Researcher: A lone tryptophan stands out in the largely helical binding site of our target, serine--tRNA ligase from Spirochaetota.

The target sequence is: MTFSEKIKNIVNTGLDTSKDILAKAGEKAQQWGEMGVLKVEIVQLRSQAEKMTARLGAEVYEVLVEKGQKTVSRETPAVREILEKISELEKSVQEKEAQFRKLGGKEEDLNKA

The starting minibinder, 74 residues long, is: SDNLSDDESSRIVRRAIRDFKPIIPEGKAAKKAGASEDALIKILISGLKGFHPVALKVMSGFTDDDIEELRAAN

How do they fit together?

Modeller: Every structure and binding effect here is computed rather than measured. Binder helix 1 runs along the target from that tryptophan, W32, past A29, A25 and L22 to S18. Helix 3 also meets W32, while helices 2 and 4 cover the stretch from target F3 to V11.

Researcher: Binder I17, in helix 1, rests against target L22 and A25. What does I17M do to target engagement?

Modeller: It probably weakens it. The mutant has no reliable predicted pose, so contacts cannot explain the loss, though flexible methionine may fill this spot less firmly than branched isoleucine.

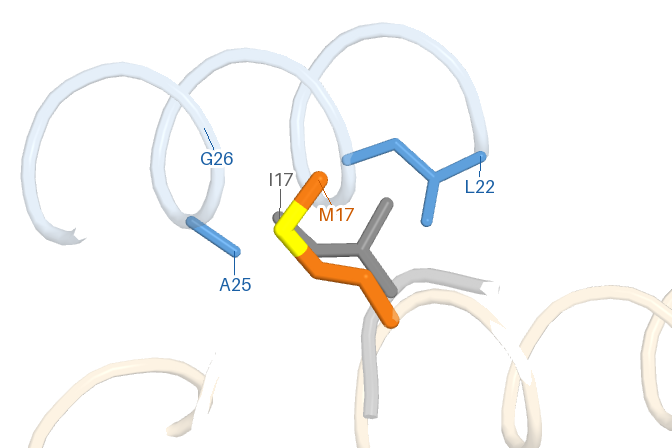
I17M beside target L22, A25 and G26, with the old side chain gray, the new one orange and target residues blue. Throughout, dashed lines are the polar contacts of just the one model drawn; a bond that most other predictions lack is treated as absent in the text.

Researcher: S10, in helix 1, touches target A29 and W32 and hydrogen-bonds to the A29 backbone. Would S10W mature affinity?

Modeller: No, it is predicted to erode affinity, and the binder's placement becomes uncertain. Tryptophan removes the hydroxyl and is probably too bulky so near the target backbone.

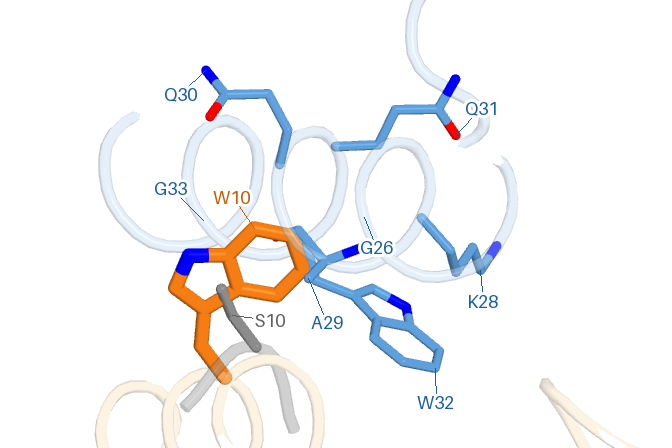
S10W, overlaid on the earlier design's pose, with target residues including A29, W32 and G33.

Researcher: R14, a turn further along, lies against target A29. Should the R14Y mutant bind worse than the current lead?

Modeller: Yes, it should bind worse. No dependable pose emerges, but a rigid ring may be a poor substitute for arginine's long, adaptable, charged chain.

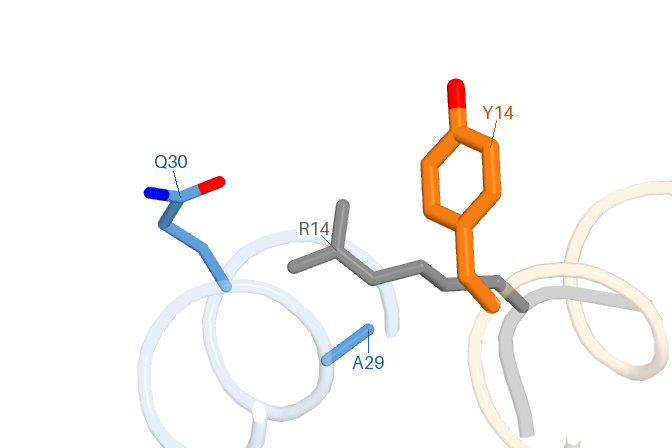
R14Y with target A29 and Q30.

Researcher: Back at binder I17, against target L22 and A25, is binding worse or better with I17L?

Modeller: Worse, by prediction, with no settled pose. Since methionine also loses, hydrophobicity alone seems insufficient, and isoleucine's particular shape may matter.

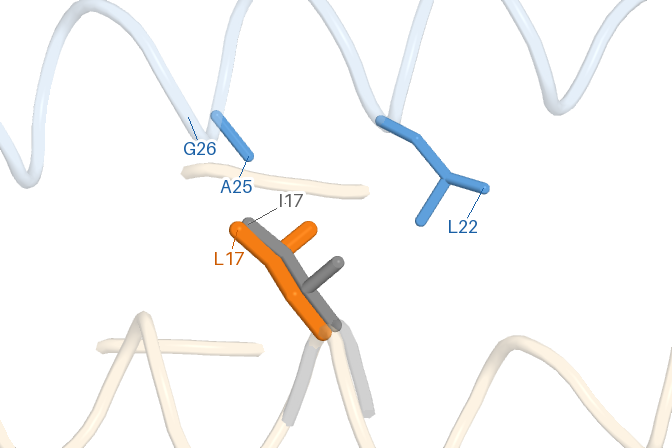
I17L with target L22, A25 and G26.

Researcher: F20, in helix 1, leans on target L22. What do you predict for engagement with F20V?

Modeller: Probably weaker engagement. The complex is too uncertain to read, but valine plausibly lacks the ring's reach and surface for covering that leucine.

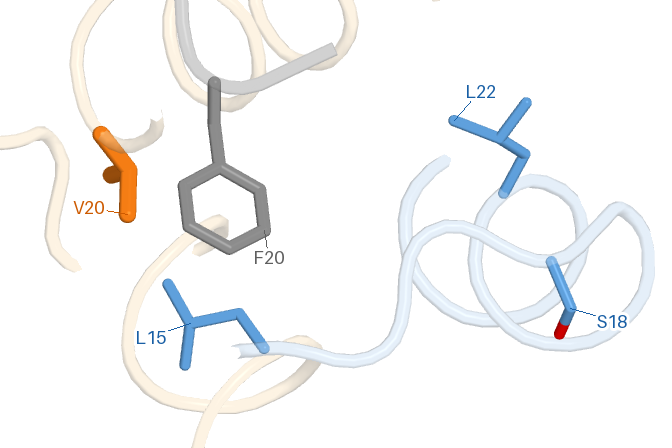
F20V with target L15, S18 and L22.

Researcher: L44, in helix 2, contacts target I7 and I10. Is L44V an affinity-maturing replacement?

Modeller: No, computed affinity falls, and no clear binding mode remains. Valine is shorter and less suited to helices, either of which could loosen this hydrophobic patch.

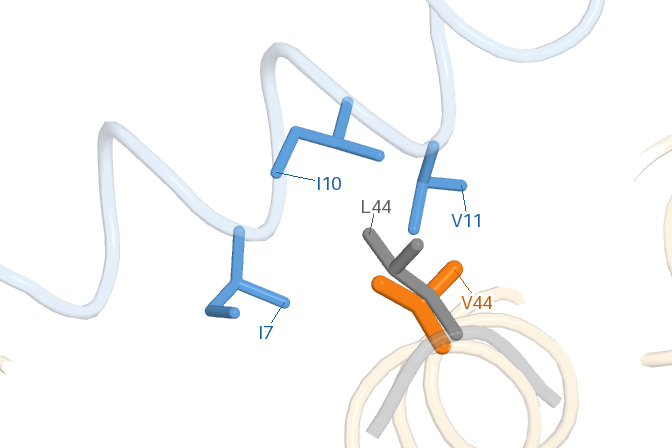
L44V with target I7, I10 and V11.

Researcher: D66, in helix 4, sits against target F3 and K6 and forms a salt bridge with the lysine. Should D66W bind worse than the current lead?

Modeller: Yes, worse binding is expected. Its pose is unreliable, but tryptophan cannot supply the negative charge, a likely cost. The starting design remains the current lead.

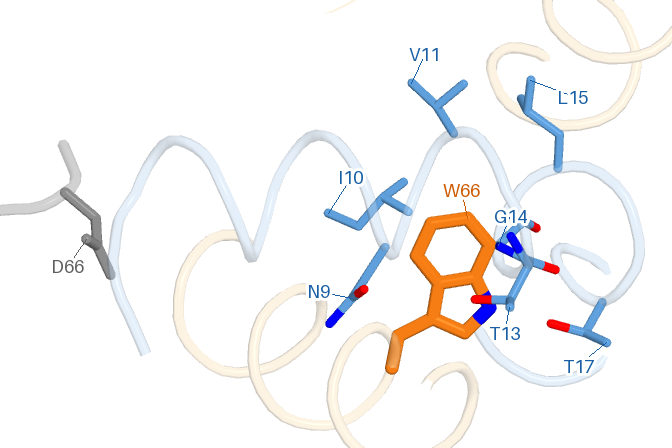
D66W, overlaid on the earlier design's pose, with target residues including I10, V11 and L15.

Researcher: S60, in helix 3, only grazes target I10. Is binding worse or better with S60F?

Modeller: Better, the prediction says. The ring settles against target I10 and I21, probably covering hydrophobic surface that a small polar serine leaves unused. This mutant becomes the current lead.

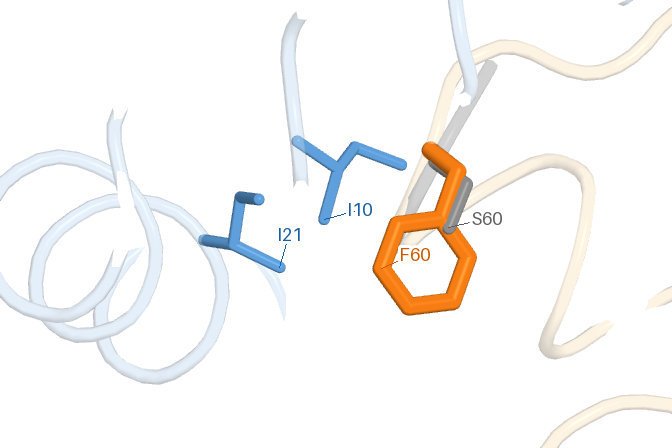
S60F with target I10 and I21.

Researcher: Binder S10 has that hydrogen bond to target A29 and also touches W32. How would S10L affect engagement?

Modeller: It probably weakens it greatly, leaving no trustworthy pose. Leucine, like tryptophan, adds bulk and removes the hydroxyl, so these mutants cannot tell us which matters more.

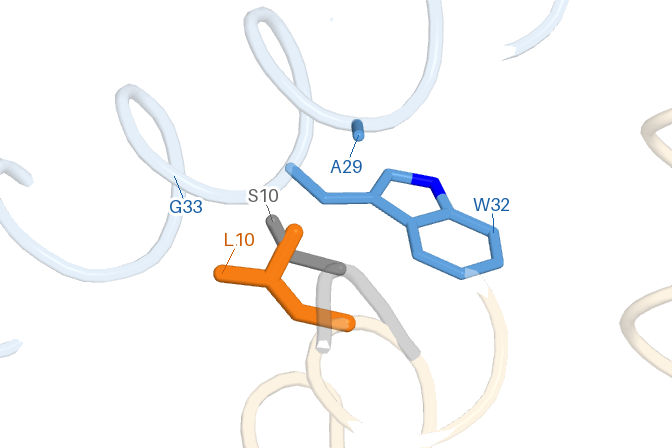
S10L with target A29, W32 and G33.

Researcher: M59, in helix 3, meets target I21. Would M59I mature affinity?

Modeller: No, modelled affinity declines. Isoleucine touches target A25 instead, and binder F60 also loses I21. Binder R14 and K28 lose their packing with target A29 and L15, respectively. Branching near the backbone may shift how the binder sits.

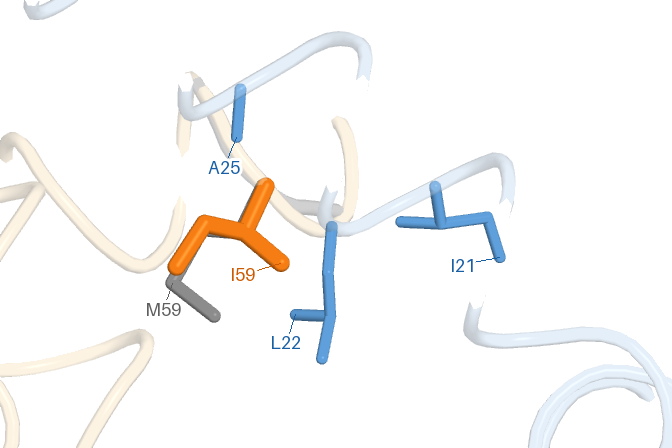
M59I with target I21, L22 and A25.

Researcher: I24, in helix 1, touches target S18. Should we expect I24V to bind worse than the current lead?

Modeller: No, it should bind about the same, and it is not kept. Valine still reaches S18, which may suffice, although binder K28 loses contact with target L15, and binder L44 with target V11.

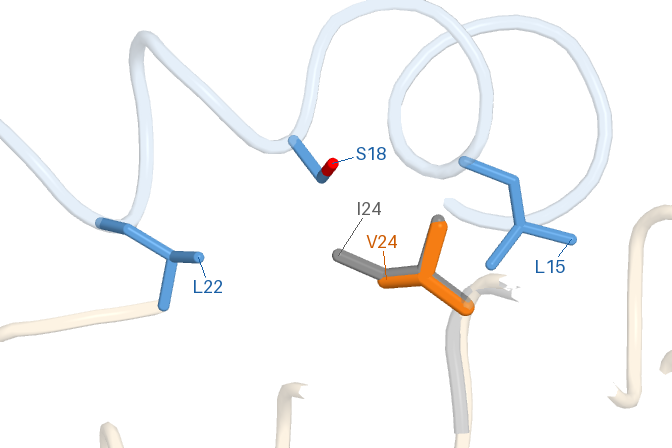
I24V with target L15, S18 and L22.

Researcher: F62, in the loop after helix 3, lies against target F3 and K6. Is binding worse or better with F62R?

Modeller: Neither; predicted binding is unchanged. Arginine retains only F3, which binder L48 now also touches. Binder E37 loses a hydrogen bond to target N12, while L44 and D66 lose packing with target V11 and K6, respectively. These shifts don't readily explain the tie. F62 stays.

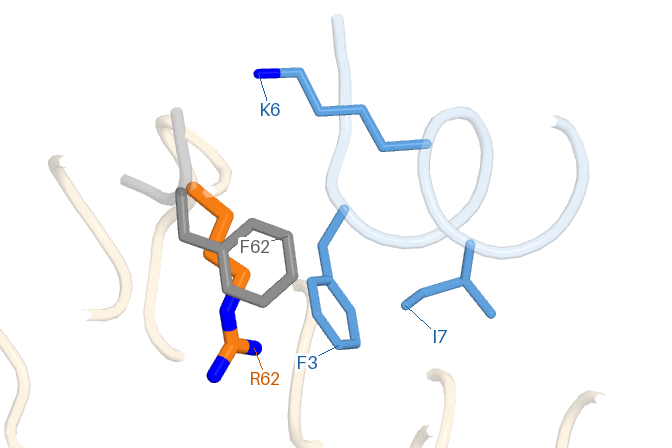
F62R with target F3, K6 and I7.

Researcher: Returning to binder F20 and its contact with target L22, predict the consequence of F20P.

Modeller: Probably much weaker engagement, with no credible pose. Proline removes the ring and lacks the backbone hydrogen a helix needs, so it may also distort helix 1.

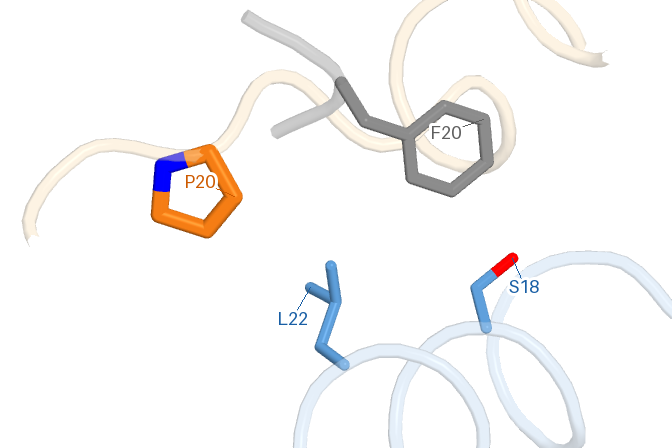
F20P, overlaid on the earlier design's pose, with target S18 and L22.

Researcher: E69, in helix 4, rests on target F3. Does E69Q count as affinity maturation?

Modeller: No, predicted affinity stays flat. Glutamine keeps the same contact, suggesting that the charge matters little here. The current lead is unchanged.

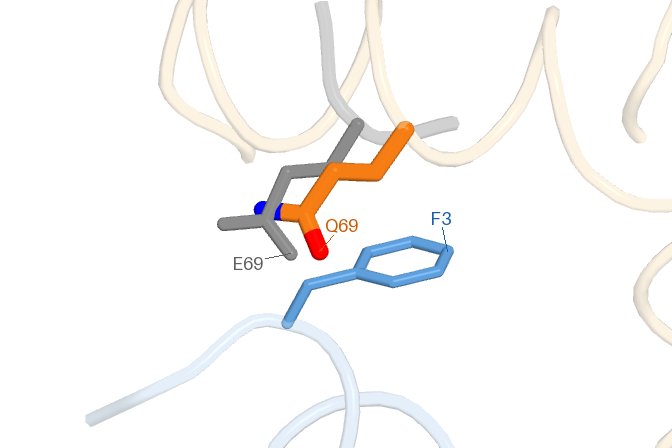
E69Q with target F3.

Researcher: S9, in helix 1, touches target W32. Should the S9K mutant bind worse than the current lead?

Modeller: No, it should bind better. Its partner is still W32, so contacts alone don't explain the gain, though lysine's long chain and positive charge can both suit an aromatic face. S9K joins S60F in the current lead.

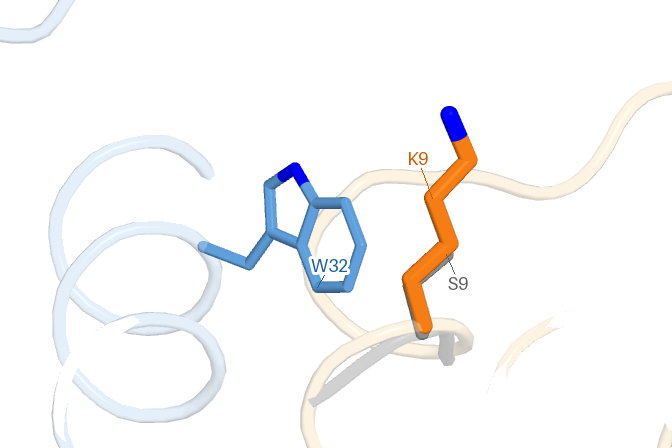
S9K with target W32.

Researcher: T63, in the loop before helix 4, just brushes target K6. Is binding worse or better with T63W?

Modeller: Neither, as modelled. Tryptophan also makes only glancing contact with K6, so its extra surface apparently goes unused. The replacement is left out.

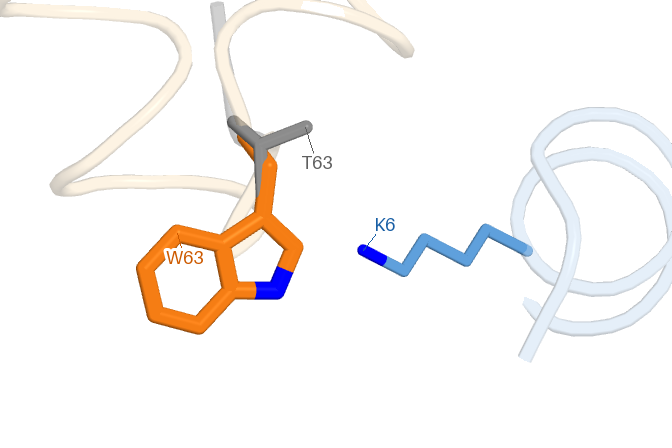
T63W with target K6.

Researcher: D6, early in helix 1, contacts target W32 and M35. What happens to engagement with D6F?

Modeller: It probably strengthens. Phenylalanine keeps those partners and also reaches target G36, F100 and D109. The ring likely suits this mostly nonpolar patch, and removing a negative charge near D109 may help. D6F is carried forward.

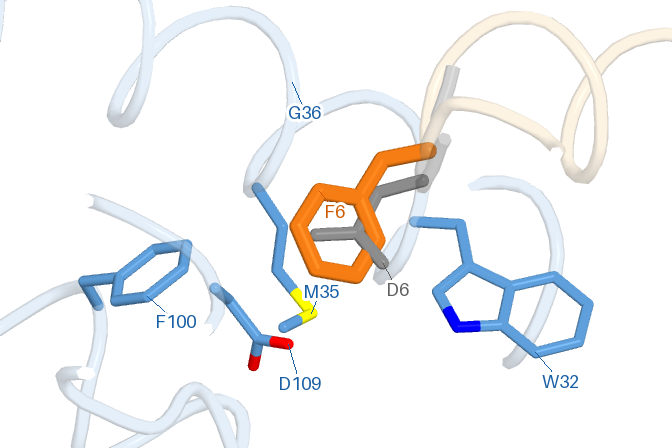
D6F with target W32, M35, G36, F100 and D109.

Researcher: G50, in the loop between helices 2 and 3, has no consistent contact with the target. Would G50P mature affinity?

Modeller: No, computed affinity holds level. Proline finds no lasting partner either, and any stiffening of the loop seems to bring no benefit. Glycine stays.

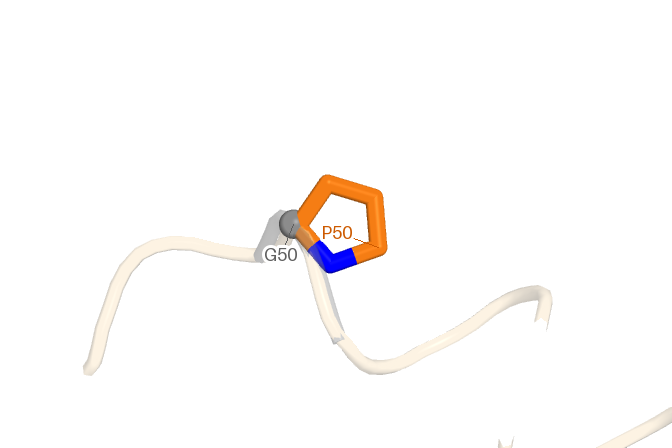
G50P, with no target residue near enough to be drawn.

Researcher: At binder F20, which covers target L22, should F20Q bind worse than the current lead?

Modeller: Yes, it is expected to bind far worse, and it cannot be placed with confidence. Glutamine is comfortable in helices but polar, so losing the large hydrophobic ring is the likely thread linking it with valine and proline.

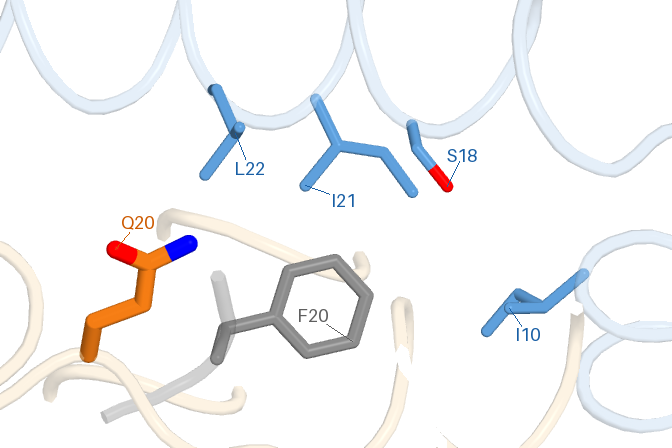
F20Q, overlaid on the earlier design's pose, with target I10, S18, I21 and L22.

Researcher: Which design ranks highest overall?

Modeller: D6F+S9K+S60F, which is predicted to bind far better than the start and has a confidently modelled interface.

Its sequence is: SDNLSFDEKSRIVRRAIRDFKPIIPEGKAAKKAGASEDALIKILISGLKGFHPVALKVMFGFTDDDIEELRAAN

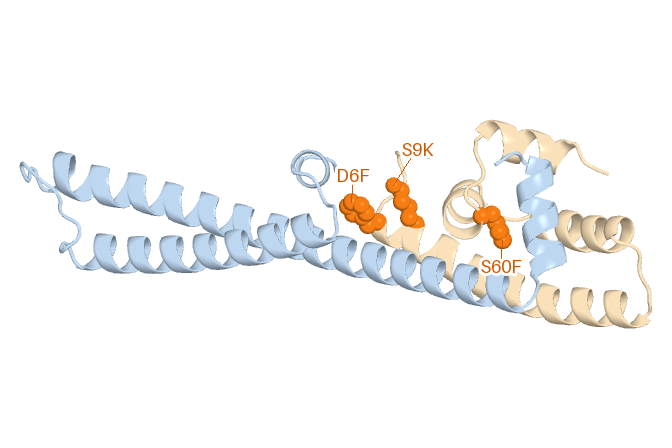
The whole final complex, with the target pale blue, the binder pale orange and the side chains of D6F+S9K+S60F as orange spheres.

Researcher: What does this target want from a binder?

Modeller: The predictions favor well-fitted hydrophobic side chains along its helical surface. That means phenylalanine at binder position 6 for the patch around target W32, M35 and F100, at 20 for target L22, and at 60 for target I10 and I21. Shape appears to count too: binder I17, L44 and M59 each outrank the similar hydrophobic residues tried in their place.

Among the binder's polar residues, they favor lysine at 9 beside target W32, a small hydrogen-bonding serine at 10 against the A29 backbone, arginine at 14, which touches A29 and hydrogen-bonds to target Q30 in the final model, and aspartate at 66 paired with target K6.

The replacements at binder positions 24, 50, 62, 63 and 69 leave predicted binding about the same. The predictions argue against crowding position 10, giving up the ring at 20, shortening 44, or trading the charged residues at 14 and 66 for aromatics. An added ring seems to pay where uncovered hydrophobic surface lies within its reach.